# A nanobody on the archaeal histone HAN1

The nanobody in this run covered a mostly helical surface of HAN1 subunit A, an archaeal histone from unclassified Candidatus Heimdallarchaeota. Aromatic, aliphatic and charged side chains lay close together there. All structures and binding effects described here were computed, and none was measured in a laboratory.

Target sequence: MARMVKFANSQIEKLIRDAGAFRVSADAVTRFNEIMTEKGLSIARYAVEIARHSGRKTVKADDIKLASER

Starting nanobody: QVQLVESGGGVVQPGRSLRLSCAASGSDFRIIINGWYRQAPGKQRELVASIILSNGSINYADSVKGRFTISRDNSKNTMYLQMNSLKPEDTAVYYCYAFVRLLYPSGSDALESYWGQGTQVTVSS

Predicted structure:
């Protein structure tokens, strides 16, 4: 299965540079994007389940906060 | 993997009570959300009651508020549904639901939904 990316690579590159990177390879940007997408979808799926089982159709910031805690 | 086994269904008269149980078993998992769903003939499966384990929040469908109580025995990974003042409209197959975190030896995890096979509750005079 191909790994999914959901973010613009330019924004991923900018993030890595903002963290202090001098140079960033294209394959590093792609790999980072894949990891960020996987983690983002995991948090989102969790938050959606919290909202649904709280009797809501709207995901709230507190749902995201709870879904991001281990 | 996780297995959910329901018990406690049966045939009762209106106004009586039943208590459903759902035992979760398996290795290296943690339940995040437990819930009871039901499905009556010709209808869609609906959420009846749920509990979010991290904060203890409980939600009930309007049709069962004040009559049904969801609870858990965390030491046994077992969920319960106390159903009081049963009505014919409560007749359905009741399903145990769990949203879980599967924990792998690598330190990674996965989020998965699991369903029991269902237990029949029939309320008739």
């Amino acid at each position: 299965m191909a790994r999914m990316v959901k973010f613009a690579n330019s924004q991923i590159e900018k993030l890595i540079r903002d963290a202090g990177a001098f140079r960033v390879s294209a394959d590093a940007v792609t790999r980072f994007n894949e990891i960020m997408t996987e983690k983002g979808l995991s948090i989102a799926r969790y938050a959606v389940e919290i909202a649904r089982h709280s009797g809501r159709k709207t995901v709230k910031a507190d749902d995201i906060k709870l879904a991001s805690e281990r | 993997q996780v297995q959910l086994v329901e018990s406690g269904g049966g045939v009762v008269q209106p106004g009586r009570s039943l208590r459903l149980s759902c035992a979760a078993s398996g290795s290296d998992f943690r339940i995040i959300i437990n819930g009871w769903y039901r499905q009556a003939p010709g209808k869609q499966r609906e959420l009846v009651a749920s509990i979010i384990l991290s904060n203890g929040s409980i939600n009930y469908a309007d049709s069962v508020k004040g009559r049904f109580t969801i609870s858990r025995d965390n030491s046994k990974n077992t969920m319960y549904l106390q159903m009081n003042s049963l009505k014919p409209e409560d007749t359905a197959v009741y399903y145990c639901y769990a949203f879980v975190r599967l924990l792998y030896p690598s330190g990674s995890d996965a989020l998965e939904s699991y369903w029991g096979q269902g237990t029949q509750v029939t309320v008739s005079s």

Residues are numbered sequentially along each chain, without antibody numbering. At the start, CDR1 and CDR3 met the target's Tyr46 and Glu49, CDR1 and CDR2 touched its Ile50, and loop and framework residues surrounded its His53. Substitutions always refer to the binder, and each trial was built on and compared with the best design so far.

## Trial 1: S108A

S108A left the ranking about the same and was not kept. Neither serine nor alanine at this CDR3 position made lasting contact with the target, so the hydroxyl had no evident job in the interface.

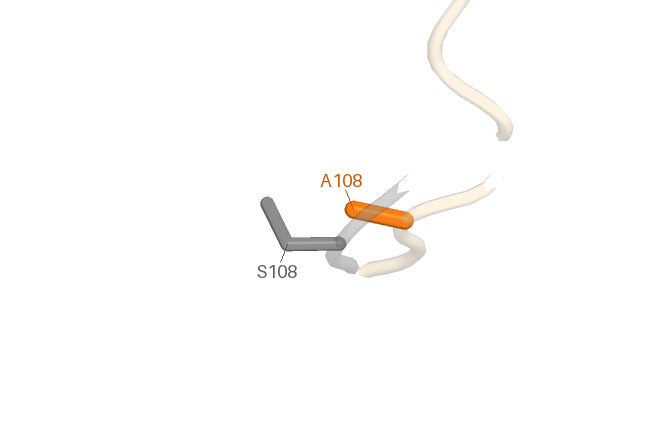
S108A, with the old side chain gray and the new one orange; target residues, blue in these close-ups, are too distant to appear here. Throughout, dashed lines are the polar contacts of just the one model drawn; the text goes by what most predictions agree on, which may be fewer bonds.

## Trial 2: F99S

F99S ranked worse and was dropped. Phe99 in CDR3 had rested against the target's Tyr46 and Glu49, and with serine the complex could not be modelled reliably. A small hydroxyl group probably could not replace the broad surface of the ring.

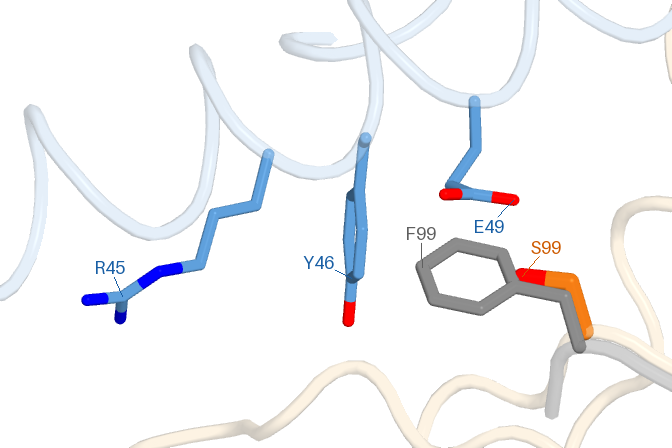
F99S beside the target's Arg45, Tyr46 and Glu49.

## Trial 3: I33E + N59Q

With I33E + N59Q, predicted affinity fell sharply, and both were discarded. Ile33 in CDR1 had touched the target's Glu49, Ile50 and His53, and Asn59 in CDR2 its Ser54. The variant had no dependable placement. Putting a carboxylate beside Glu49 was a plausible cause, although the substitutions were not separated.

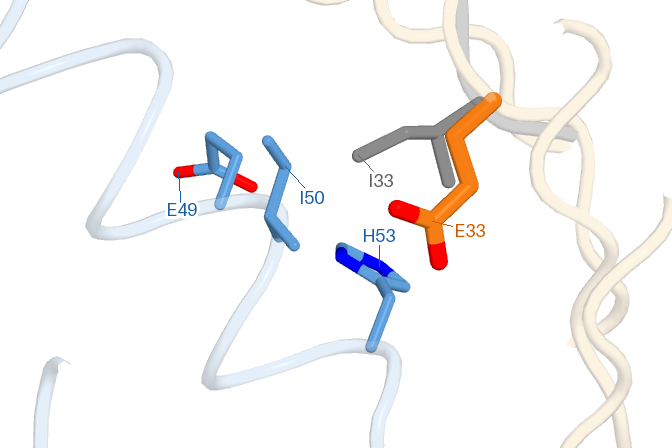
I33E laid onto the earlier design's pose, with the target's Glu49, Ile50 and His53.

## Trial 4: S50Q + D109E

S50Q + D109E scored far below the best design so far and was dropped. Ser50 in CDR2 had nestled against the target's His53 and hydrogen-bonded to its backbone, while Asp109 in CDR3 had formed a salt bridge with its Arg70. No reliable arrangement emerged. Glutamate preserved the charge, so crowding by glutamine seemed the likelier, though unproven, explanation.

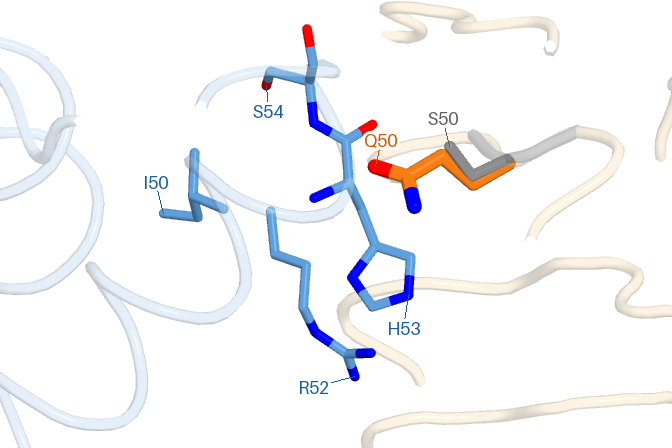
S50Q laid onto the earlier design's pose, with the target's Ile50, Arg52, His53 and Ser54.

## Trial 5: S54A

S54A raised predicted affinity and was carried forward. The binder's Ser54, in CDR2, had only grazed the target's Leu66, whereas alanine settled against it. A methyl group presumably suited that nonpolar neighbour better than a hydroxyl, which is costly to strip of water.

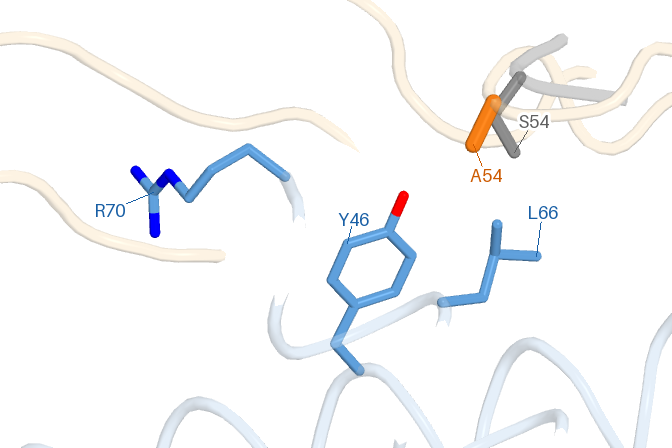
S54A with the target's Tyr46, Leu66 and Arg70.

## Trial 6: S106P

S106P made no appreciable difference to the ranking and was not retained. This CDR3 position had no persistent contact with either residue in place. The binder's Asp109 gained a salt bridge to the target's Lys39, without any apparent benefit.

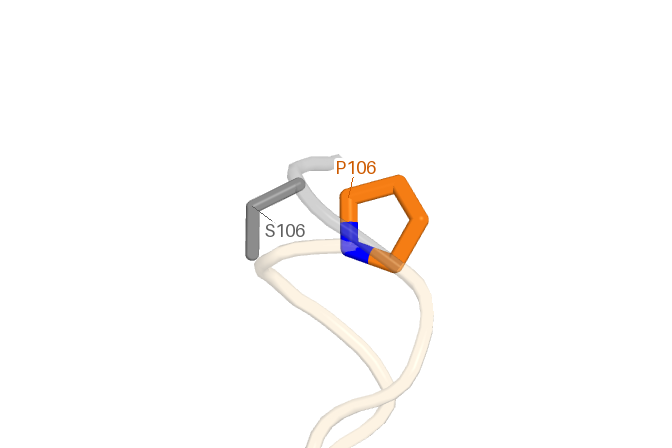
S106P, with no target residue near enough to be drawn.

## Trial 7: R30T + A54M

R30T + A54M was less likely to bind, by the model, so Arg30 and Ala54 stayed. In CDR1, threonine lost the arginine's marginal contact with the target's Arg70. Methionine kept the contact with the target's Leu66 and reached on to Glu69 and Arg70. Touching more of the target was therefore not enough, and the contacts did not reveal which substitution was responsible.

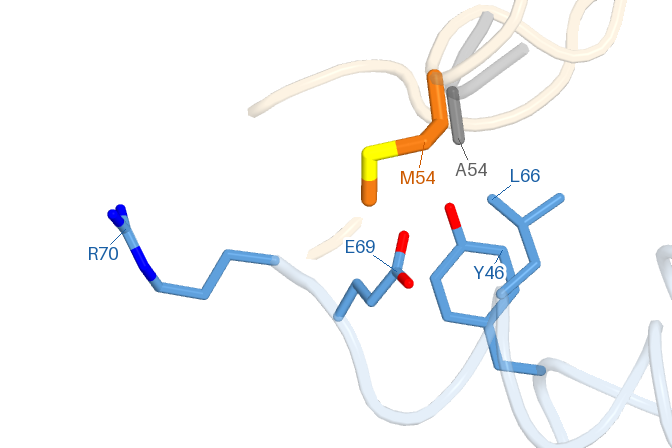
A54M with the target's Tyr46, Leu66, Glu69 and Arg70.

## Trial 8: I32L

I32L scored above the best design so far and replaced it. Both side chains at this CDR1 position lay against the target's Tyr46, so no new partner explained the gain. Leucine branches farther from the backbone and may have fitted the ring more comfortably.

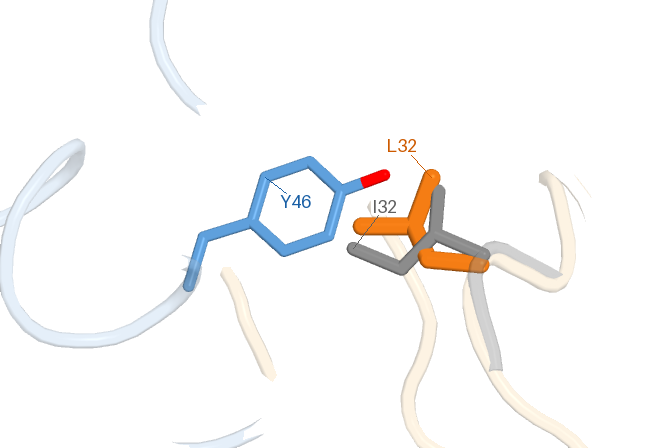
I32L next to the target's Tyr46.

## Trial 9: Y97S

Y97S was expected to hurt binding and was set aside. Tyr97 in CDR3 had hydrogen-bonded to the target's Glu49 while leaning on its His53. Serine only brushed His53, apparently too short for either job. The binder's Ile52 also lost touch with His53, and a hydrogen bond gained between framework Tyr37 and the target's Arg52 did not compensate.

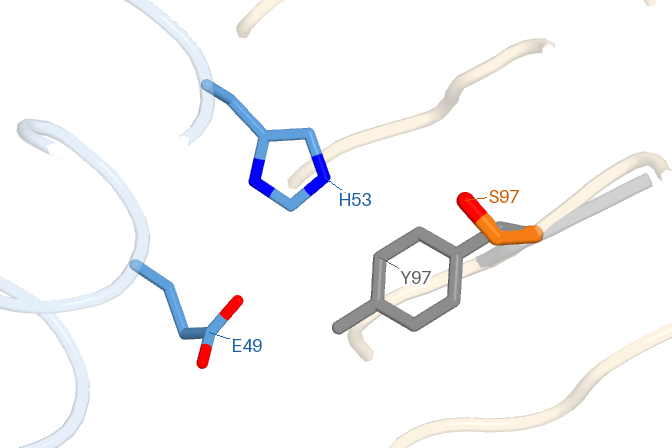
Y97S with the target's Glu49 and His53.

## Trial 10: L32I + I52L

L32I + I52L ranked far worse and was discarded. The binder's Leu32 had contacted the target's Tyr46, and Ile52 in CDR2 its Ile50 and His53, but the variant could not be placed with confidence. Since the design from trial 5 had docked with Ile32 and differed only at position 52, the lost placement pointed to Leu52. Side-chain shape seemed to matter there as well as hydrophobicity.

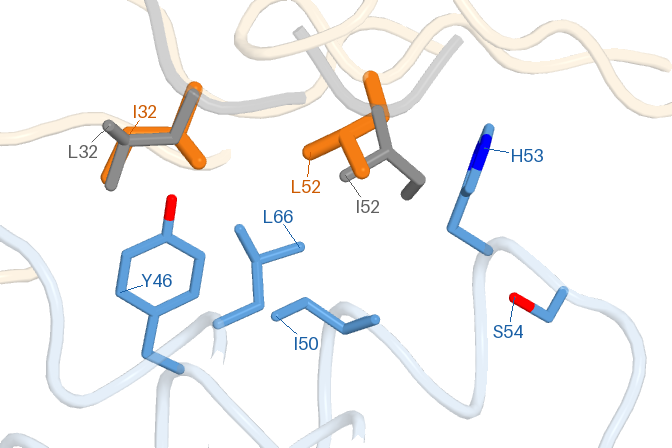
I52L and L32I with the target's Tyr46, Ile50, His53, Ser54 and Leu66.

## Trial 11: N59Y + D109K

Predicted affinity rose with N59Y + D109K, and both were carried forward. Asn59 had touched the target's Ser54, and tyrosine extended that contact to Gly55, where the absence of a side chain can let a ring approach the backbone. Asp109 no longer had a stable partner in the preceding design, and lysine found none. The contacts suggested a role for tyrosine, but the charge reversal could also have contributed.

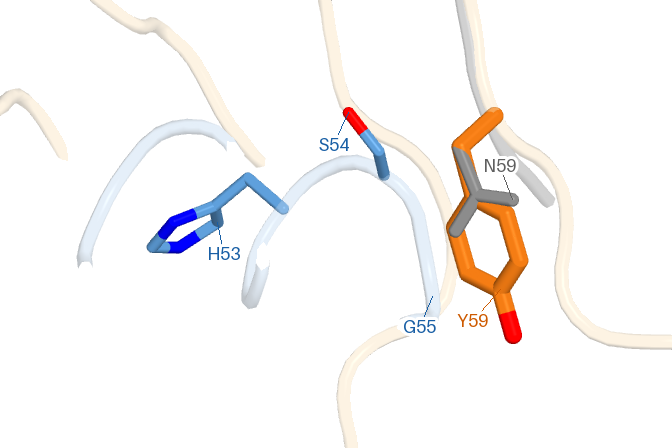
N59Y with the target's His53, Ser54 and Gly55.

## Trial 12: S50K + R101S

S50K + R101S was far less likely to bind, by the model, and neither was kept. The binder's Ser50 had hydrogen-bonded to the backbone of the target's His53, and Arg101 in CDR3 to that of its Arg70. The prediction gave no trustworthy placement. As in trial 4, a long side chain at position 50 may have been too bulky, though here too a second substitution clouded the cause.

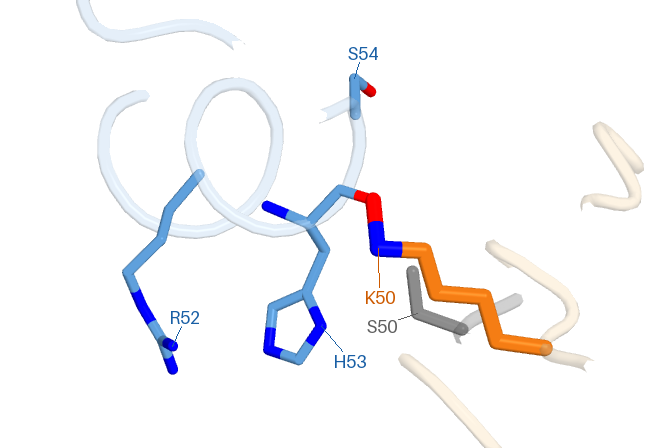
S50K with the target's Arg52, His53 and Ser54.

## Trial 13: L32N

L32N lowered predicted affinity, so leucine stayed. Asparagine still met the target's Tyr46, but Leu111 in the binder's CDR3 lost its contact with the target's Arg45. Although similar to leucine in outline, the polar amide was probably a poorer partner for the aromatic ring.

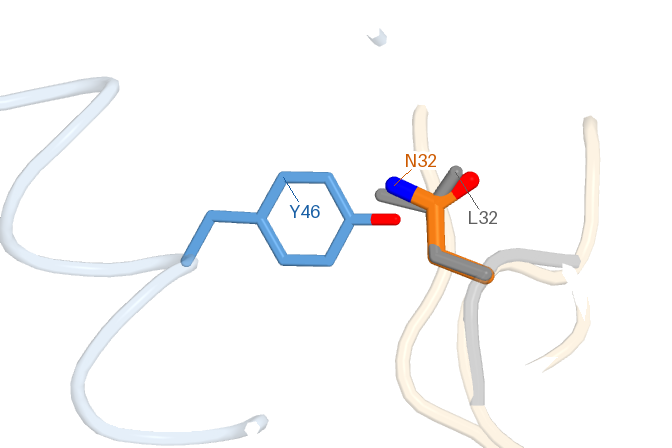
L32N next to the target's Tyr46.

## Trial 14: L32G

L32G scored far below the best design so far and was dropped. Glycine scarcely reached the target's Tyr46, which the binder's Ile33 now contacted. The binder's Ala54 also came away from the target's Leu66, and its Leu111 from Arg45. Leucine thus appeared to help seat the other loops as well as cover Tyr46.

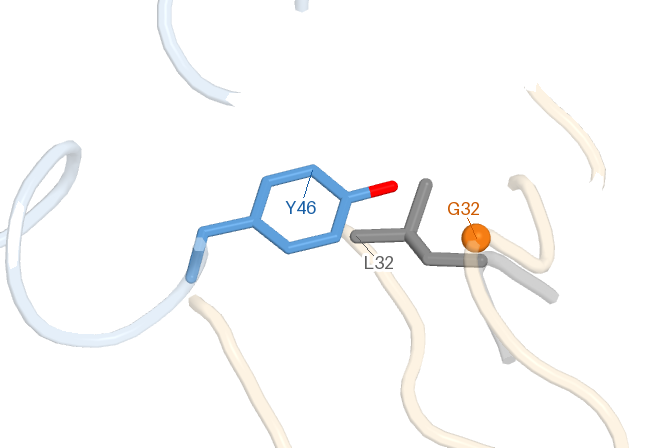
L32G next to the target's Tyr46.

## Trial 15: I52Q

Predicted affinity dropped steeply with I52Q, which was discarded. The binder's Ile52 had lain against the target's Ile50 and His53, and glutamine left the docking uncertain. Together with the leucine variant, this suggested a need for isoleucine's compact, nonpolar, β-branched shape.

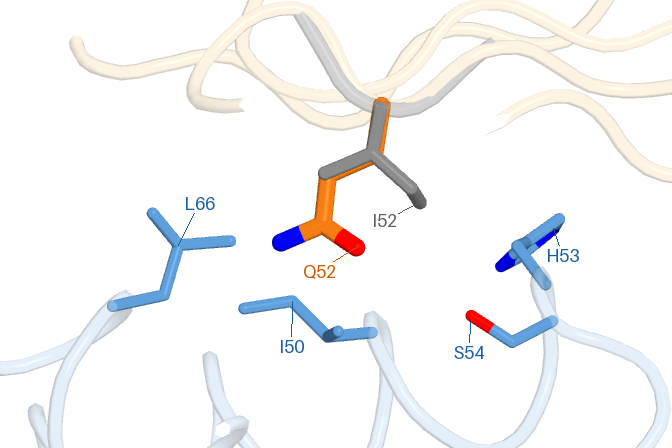
I52Q laid onto the earlier design's pose, with the target's Ile50, His53, Ser54 and Leu66.

## Trial 16: Y59W

Y59W ranked about level with the best design so far, and tyrosine stayed. Tryptophan covered the target's Ser54 and Gly55 just as tyrosine had. Either flat ring seemed adequate, with nothing gained from the extra size.

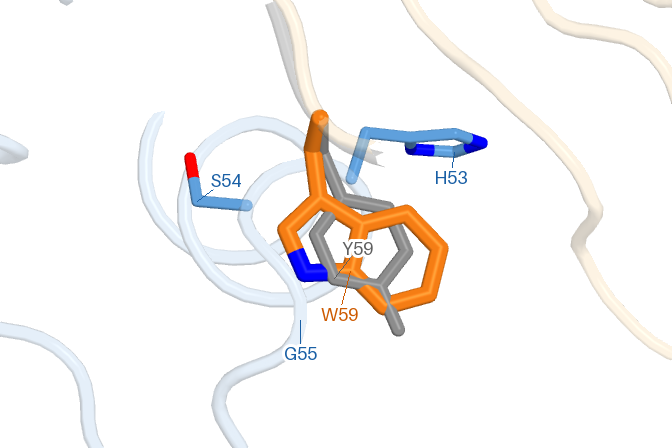
Y59W with the target's His53, Ser54 and Gly55.

## Trial 17: R101E

R101E left predicted affinity essentially unchanged and was not adopted. A salt bridge with the target's Arg70 replaced the hydrogen bond to that residue's backbone. The binder's Leu111 shifted from the target's Arg45 to Arg70, and its Ile33 gained contact with Tyr46. These exchanges may have cancelled out, or the salt bridge may have been worth little in water.

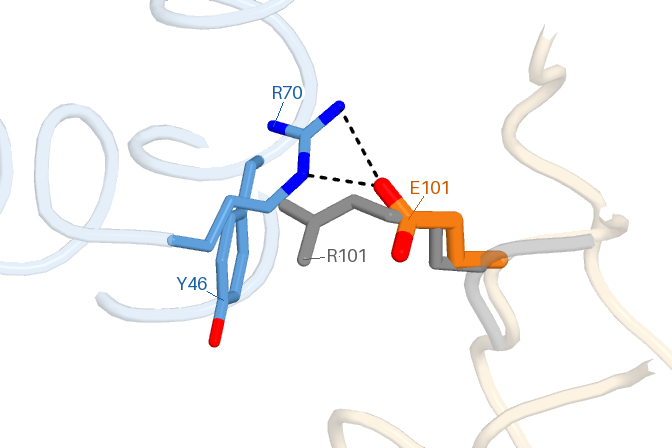
R101E with the target's Tyr46 and Arg70.

## Trial 18: Y59F + F99Q

Y59F + F99Q was expected to hurt binding greatly and was dropped. Phe59 preserved the contacts with the target's Ser54 and Gly55, whereas Gln99 kept Glu49 but lost Tyr46. Elsewhere in CDR3, Tyr97 and Arg101 lost their hydrogen bonds to the target's Glu49 and Arg70, and Leu111 left its Ser42. This pattern and trial 2 implicated the loss of Phe99, although Y59F was never tested alone.

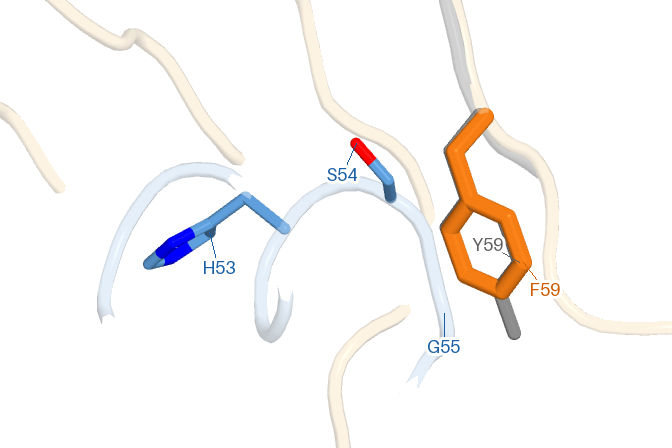
Y59F with the target's His53, Ser54 and Gly55.

## Trial 19: Y97K

Y97K ranked far worse and was not kept. Lysine turned the hydrogen bond to the target's Glu49 into a salt bridge, but gave up the contact with His53 and brought a positive charge near the target's Arg52. The binder's Ile33 also gained contact with Tyr46. Repulsion and the missing ring probably outweighed these gains.

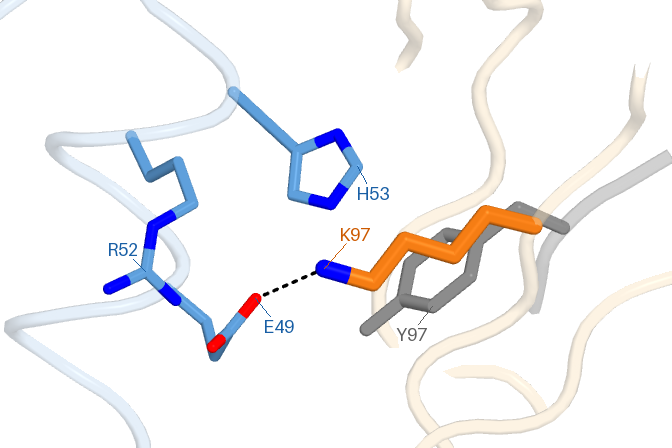
Y97K with the target's Glu49, Arg52 and His53.

## The final design: I32L + S54A + N59Y + D109K

The best design overall came from trial 11. It ranked far better than the start, and its interface was predicted with moderate confidence.

Final nanobody: QVQLVESGGGVVQPGRSLRLSCAASGSDFRILINGWYRQAPGKQRELVASIILANGSIYYADSVKGRFTISRDNSKNTMYLQMNSLKPEDTAVYYCYAFVRLLYPSGSKALESYWGQGTQVTVSS

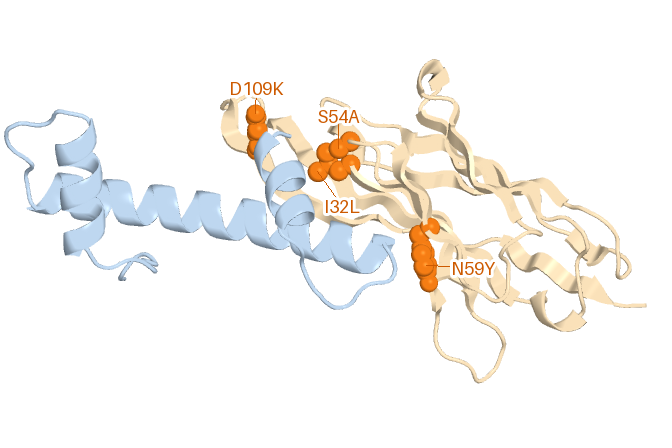
The final complex, with the target pale blue, the binder pale orange and the side chains that differ from the start as orange spheres.

## What this target wants from a binder

The predictions favored close-fitting nonpolar and aromatic cover for the target's helix from Tyr46 to His53. On the binder, that meant leucine at 32 and phenylalanine at 99 against Tyr46, isoleucines at 33 and 52 against Ile50, and tyrosine at 97, able to touch His53 while hydrogen-bonding to Glu49. The binder's small Ser50 bonded to the His53 backbone, and framework Tyr37 and Leu47, never varied, completed that histidine's surroundings.

Toward the edges, the predictions favored alanine at binder position 54 against the target's Leu66, and accepted tyrosine or tryptophan at 59 over its Ser54 and Gly55. Binder position 101 tolerated either charge, and the substitutions at 106 and 108 mattered little.

The computed results argued against small or polar replacements at binder positions 32, 97 and 99, and against leucine or glutamine at 52. Less firmly, because these came in pairs, they discouraged long side chains at 50 and an acid at 33. No variant that gained a salt bridge ranked better, so the predictions favored shape and nonpolar fit over added charge pairs.